Interviewer: How can a minibinder grip a site that mixes greasy side chains, charged ones and a strand's backbone hydrogen-bonding groups? The target is the autoproteolytic subunit of translesion error-prone DNA polymerase V from Adhaeribacter, possibly just one domain.

Target: MKNAPPLLVDTSGVKFLPISLDSSLLLPLYGSRISAGFPSPAEDYLELRISIGELITSNPTSTFFVQVHGDSMQDAKIYEGDILAVDRSVKAQSGDVVVAKVYNEFTVKRLIIKGQKYYLVPENKKYQPLVITEEMGFEVWGKVVTVLHKL

Starting binder: MSEREREREREEEREREIMERFERAVRRKRKEILDALEEIPPSPGPVVFIGEGFAFSISKDEDGKIKIKVSAEVNEELAKALKKELKRLL

Designer: All structures and binding effects here come from computation rather than measurement.

Interviewer: What does mutating the binder's serine 57 to arginine do?

Designer: It is predicted to stabilize the complex. Serine rests against target Leu55; arginine also hydrogen-bonds to that residue's backbone, probably thanks to its reach. This becomes the parent sequence, which later designs build on and are compared with.

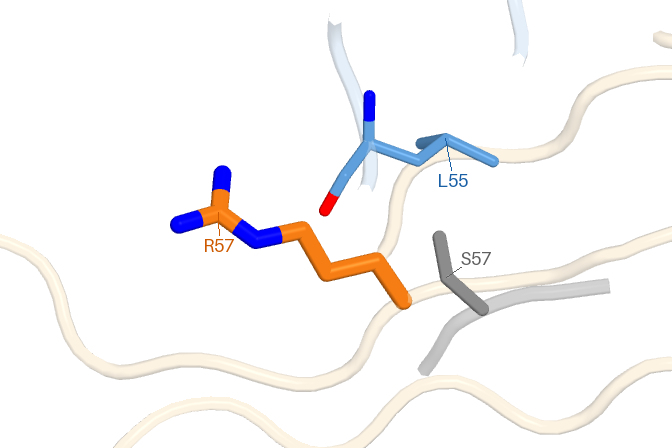
Serine 57 to arginine beside target Leu55, with the old side chain gray, the new orange and the target blue. Throughout, dashed lines are the polar contacts of just the one model drawn; the text goes by what most predictions agree on, which may be fewer bonds.

Interviewer: Serine 43 to glutamate, proline 46 to alanine, valine 47 to histidine and isoleucine 50 to tryptophan?

Designer: Together they are computed to be strongly favorable, and all join the parent sequence. Glu43 gains a salt bridge to target Lys143 and a backbone hydrogen bond to target Arg110, despite like-charged target Asp96 nearby. Ala46 adds contact with target Thr146, and His47 a hydrogen bond to target His149. Trp50 keeps isoleucine's backbone pairing but spreads beyond target Leu148 onto His149 and Lys150. No single mutation can take the credit.

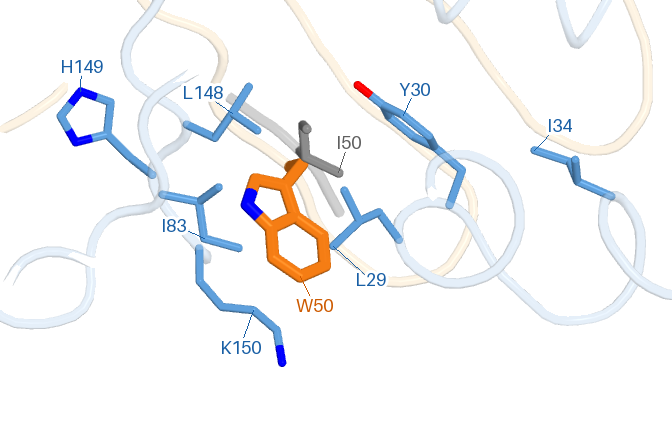
Isoleucine 50 to tryptophan, with target Leu148, His149 and Lys150.

Interviewer: Arginine 28 to tyrosine, isoleucine 33 to methionine, phenylalanine 54 to tryptophan and glutamate 73 to lysine?

Designer: That design is predicted to destabilize the complex greatly. Trp54 still meets target Leu151, Lys73 reaches target Leu27, and the shifted binder gains salt bridges to target Asp44, so the contacts don't explain the loss.

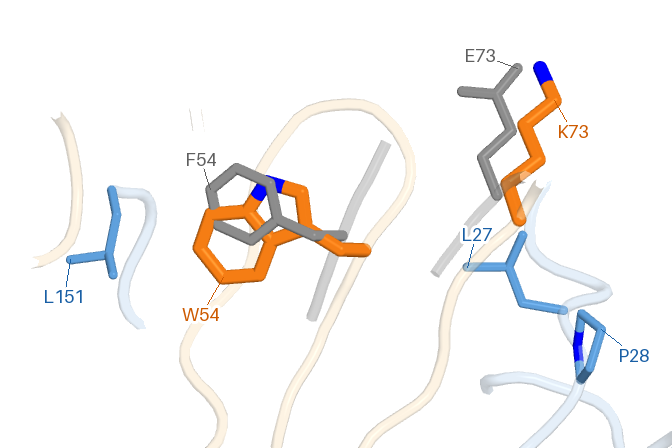
Glutamate 73 to lysine and phenylalanine 54 to tryptophan, with target Leu27 and Leu151.

Interviewer: Arginine 14 to glutamine, glutamate 15 to alanine, glycine 45 to asparagine and glutamate 73 to methionine?

Designer: These are computed to be favorable and enter the parent sequence. Glu73 only grazed the target, whereas Met73 lies against target Leu27. The others make no lasting contact, so this hydrophobic pairing is a plausible cause, though not isolated.

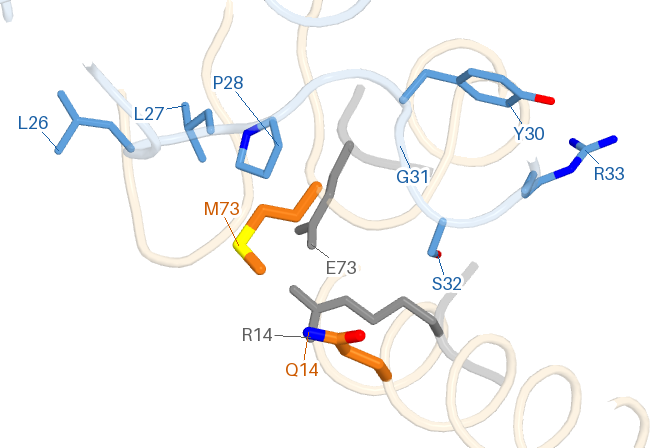
Glutamate 73 to methionine and arginine 14 to glutamine, with target Leu27 and Tyr30.

Interviewer: What about proline 44 to tyrosine?

Designer: It is computed to be unfavorable. Proline nestles among target Ile78, Val97, Val144 and Val147; tyrosine instead meets charged target Asp96 and Lys143, apparently sacrificing hydrophobic burial.

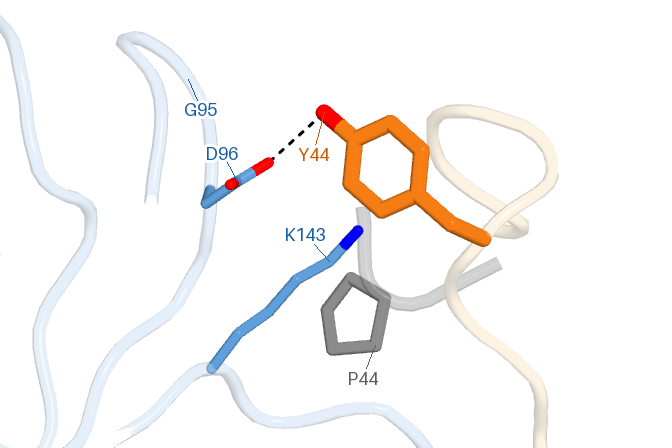
Proline 44 to tyrosine, with target Asp96 and Lys143.

Interviewer: Alanine 25 to valine, tryptophan 50 to proline, arginine 57 to serine and methionine 73 to glutamate?

Designer: They are predicted to destabilize the complex severely, and no reliable binding arrangement emerges. Proline lacks the backbone NH that Trp50 offers for strand pairing, which may contribute.

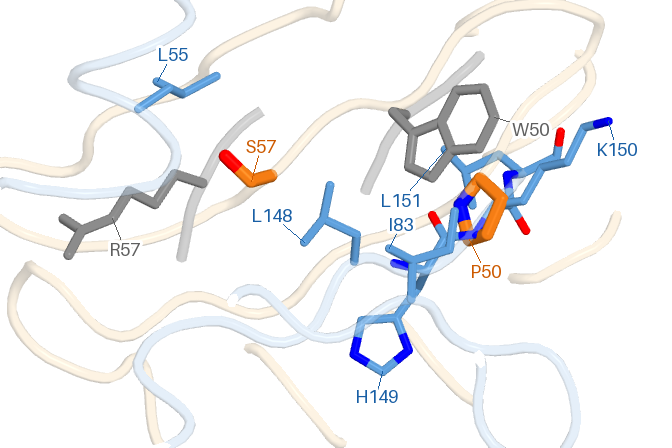
Tryptophan 50 to proline and arginine 57 to serine, overlaid on the parent pose near target Leu55 and His149.

Interviewer: Glutamate 11 to asparagine, phenylalanine 49 to tryptophan, tryptophan 50 to leucine and methionine 73 to valine?

Designer: This set is computed to be very unfavorable, leaving the binder's placement uncertain. Phe49 and Trp50 covered target residues Leu148 through Leu151, so reshaping both may spoil that fit.

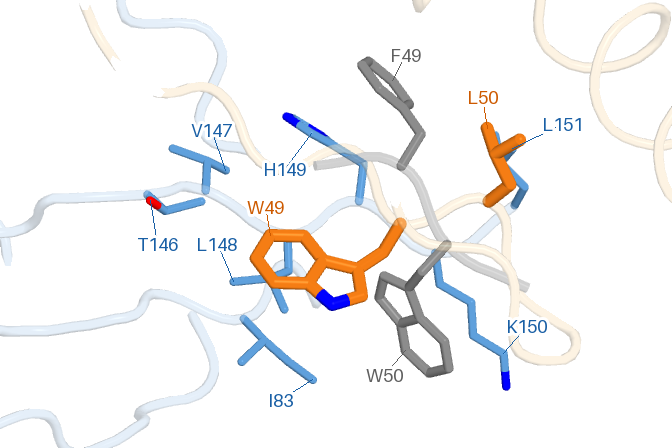
Phenylalanine 49 to tryptophan and tryptophan 50 to leucine, overlaid on the parent pose near target Leu148 and Leu151.

Interviewer: Glutamate 32 to threonine, proline 41 to glycine, glutamate 43 to valine and alanine 46 to serine?

Designer: The prediction is that they destabilize the complex. Ser46 gains a hydrogen bond to target Thr146, but the losses seem to outweigh it: Glu32's bond to target His149, Pro41's contact with target Ala76 and Lys77, and Glu43's salt bridge.

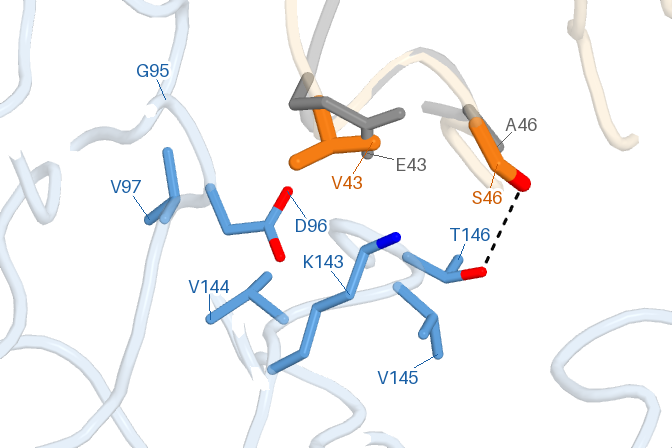
Glutamate 43 to valine and alanine 46 to serine, with target Lys143 and Thr146.

Interviewer: And arginine 4 to isoleucine?

Designer: It is computed to be roughly neutral and isn't kept. Neither side chain engages the target from this helix position.

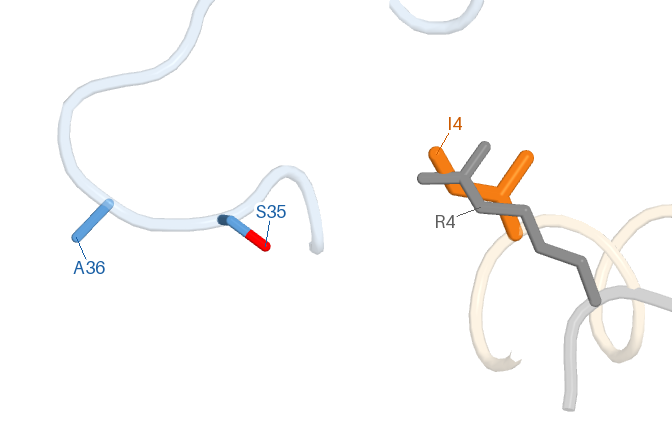
Arginine 4 to isoleucine, with target Ser35 and Ala36.

Interviewer: Glutamate 76 to leucine?

Designer: Predicted stability hardly changes, so glutamate stays. Both touch target Tyr30 from the second helix, and leucine's added contact with target Leu46 brings no evident benefit.

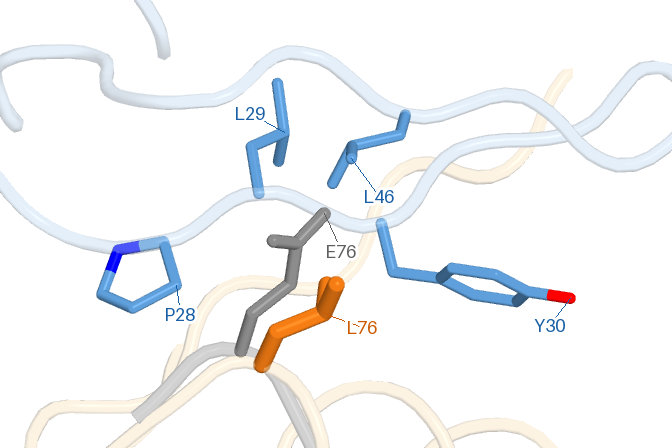
Glutamate 76 to leucine, with target Tyr30 and Leu46.

Interviewer: Alanine 46 to proline, histidine 47 to valine, tryptophan 50 to isoleucine and arginine 57 to serine?

Designer: Restoring these starting residues is computed to be highly unfavorable. Ile50 retains backbone pairing but covers less, Pro46 only skims the target strand, and the hydrogen bonds from His47 and Arg57 vanish. Pairing at position 50 apparently cannot compensate.

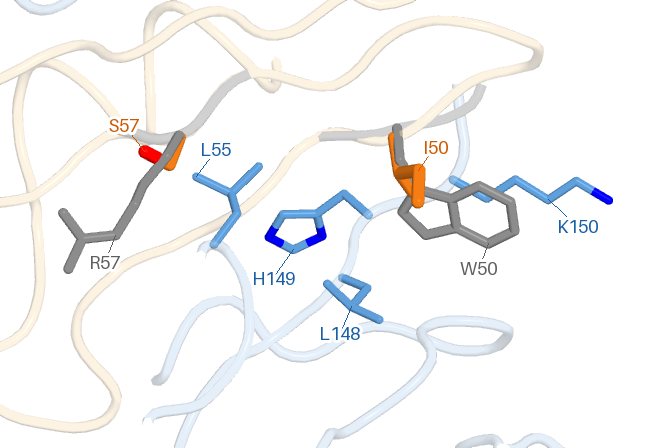
Tryptophan 50 to isoleucine and arginine 57 to serine, with target Leu55 and Leu148.

Interviewer: Glutamate 11 to aspartate, aspartate 35 to tyrosine, glutamate 39 to asparagine and histidine 47 to valine?

Designer: This design is predicted to destabilize the complex. Tyr35 settles against target Lys77, but positions 47 and 32 both lose hydrogen bonds to target His149, and Pro41 disengages, probably a poor trade.

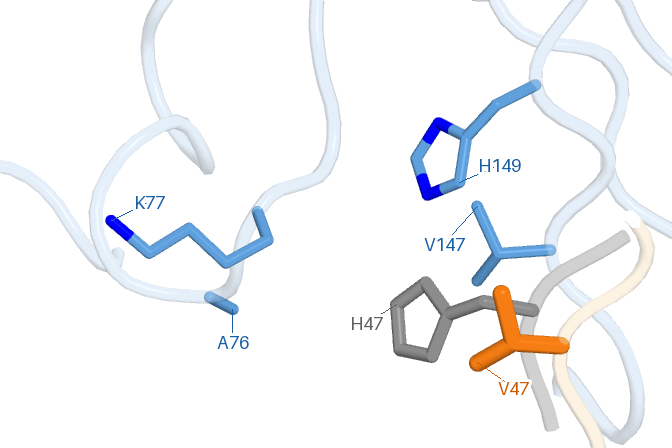
Histidine 47 to valine, with target Lys77, Val147 and His149.

Interviewer: Alanine 25 to methionine, valine 48 to glutamine, tryptophan 50 to methionine and lysine 69 to leucine?

Designer: They are computed to be sharply unfavorable, with no dependable pose. Val48 sat against target Leu55 and Thr146, where polar glutamine may fit badly; losing Trp50's ring could also matter.

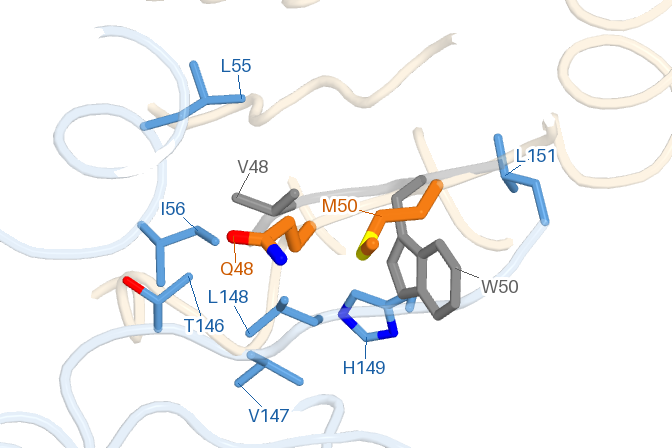
Tryptophan 50 to methionine and valine 48 to glutamine, overlaid on the parent pose near target Leu55 and Leu148.

Interviewer: Arginine 28 to glutamate, tryptophan 50 to glutamine, serine 71 to glutamine and glutamate 76 to arginine?

Designer: These are predicted to destabilize the complex greatly, and the binder cannot be placed with confidence. Glutamine lacks tryptophan's broad face for target Leu148, though the other mutations may share the blame.

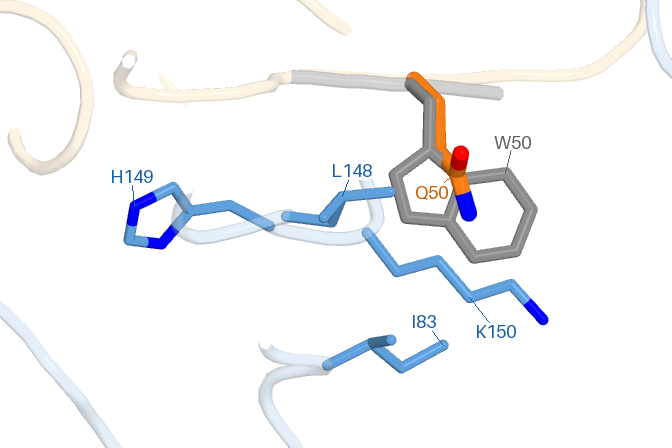
Tryptophan 50 to glutamine, overlaid on the parent pose near target Leu148 and Lys150.

Interviewer: How does histidine 47 to phenylalanine fare?

Designer: The swap is computed to be unfavorable. Phenylalanine still touches target Lys77 and Val147 but cannot hydrogen-bond to target His149, and Glu32's bond there goes too. Histidine's polar nitrogens seem to matter.

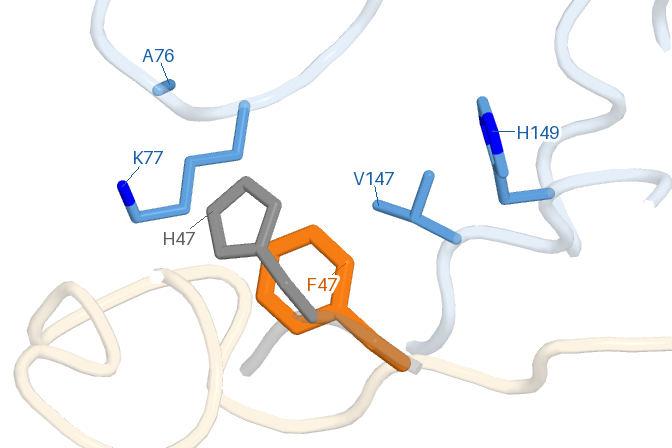
Histidine 47 to phenylalanine, with target Lys77, Val147 and His149.

Interviewer: Tryptophan 50 to tyrosine?

Designer: The computed effect is about neutral, so tryptophan remains. Tyrosine preserves the backbone pairing and contacts with target Leu148, His149 and Lys150, suggesting either aromatic face serves.

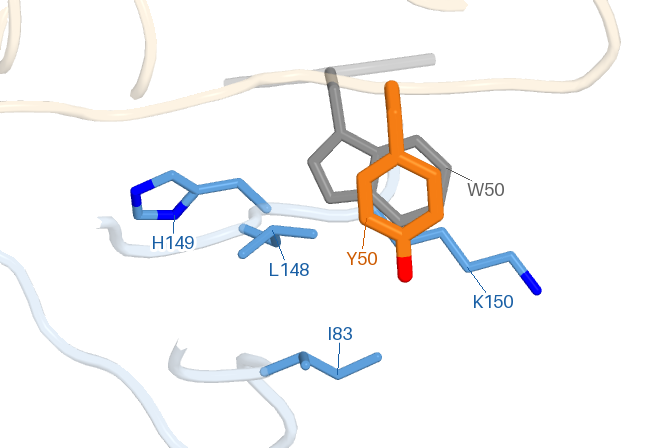
Tryptophan 50 to tyrosine, with target Leu148, His149 and Lys150.

Interviewer: Glutamate 43 to isoleucine?

Designer: That is predicted to destabilize the complex. Isoleucine touches target Ala76 but gives up the bonds to target Lys143 and Arg110, while Pro41 loses its contacts. Glutamate may anchor this loop.

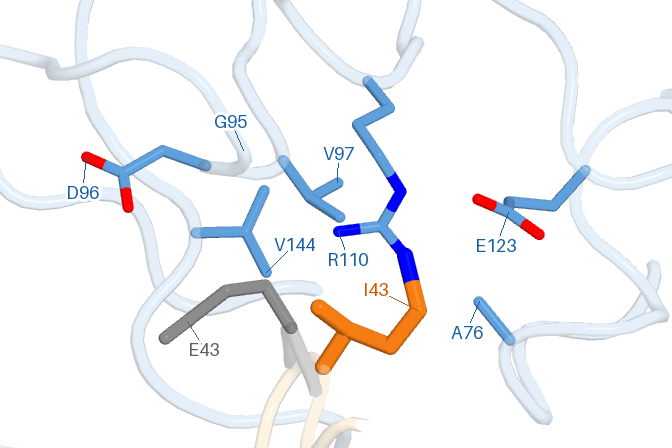
Glutamate 43 to isoleucine, with target Ala76, Asp96 and Arg110.

Interviewer: Arginine 8 to lysine, glutamate 43 to methionine, glutamate 76 to isoleucine and alanine 79 to valine?

Designer: The combination is computed to be unfavorable. Val79 meets target Tyr30 as position 76 loosens from it. Met43 keeps the backbone bond to target Arg110 but loses the salt bridge, again suggesting charge matters, though other mutations accompany it.

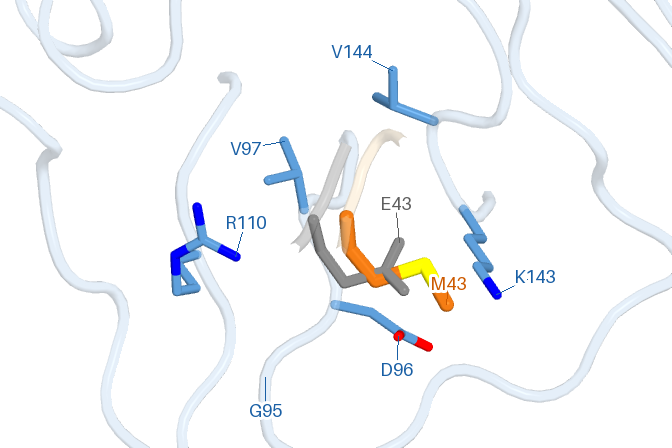
Glutamate 43 to methionine, with target Arg110 and Lys143.

Interviewer: Which design is best overall?

Designer: The parent sequence carrying Gln14, Ala15, Glu43, Asn45, Ala46, His47, Trp50, Arg57 and Met73. It is computed to be far more favorable than the start, with a confidently predicted interface.

Final binder: MSEREREREREEEQAREIMERFERAVRRKRKEILDALEEIPPEPNAHVFWGEGFAFRISKDEDGKIKIKVSAMVNEELAKALKKELKRLL

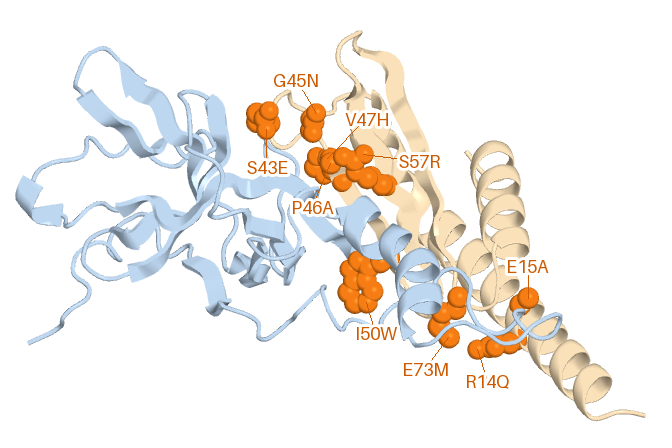
The final complex, with the target pale blue, the binder pale orange and mutated side chains as orange spheres.

Interviewer: So what does this target want?

Designer: The predictions favor a binder strand, residues 46 to 50, paired with the backbone of target Val147 through Leu151. They favor tryptophan or tyrosine at 50, hydrogen-bonding histidine at 47, compact proline at 44, glutamate at 43 facing target Lys143, and arginine at 57 reaching target Leu55. Nonpolar Ala46, Val48, Phe49 and Met73 look useful, though none is varied alone. They disfavor hydrophobic replacements at 43 or 47, tyrosine at 44 and, judging only from combined mutations, nonaromatic residues at 50.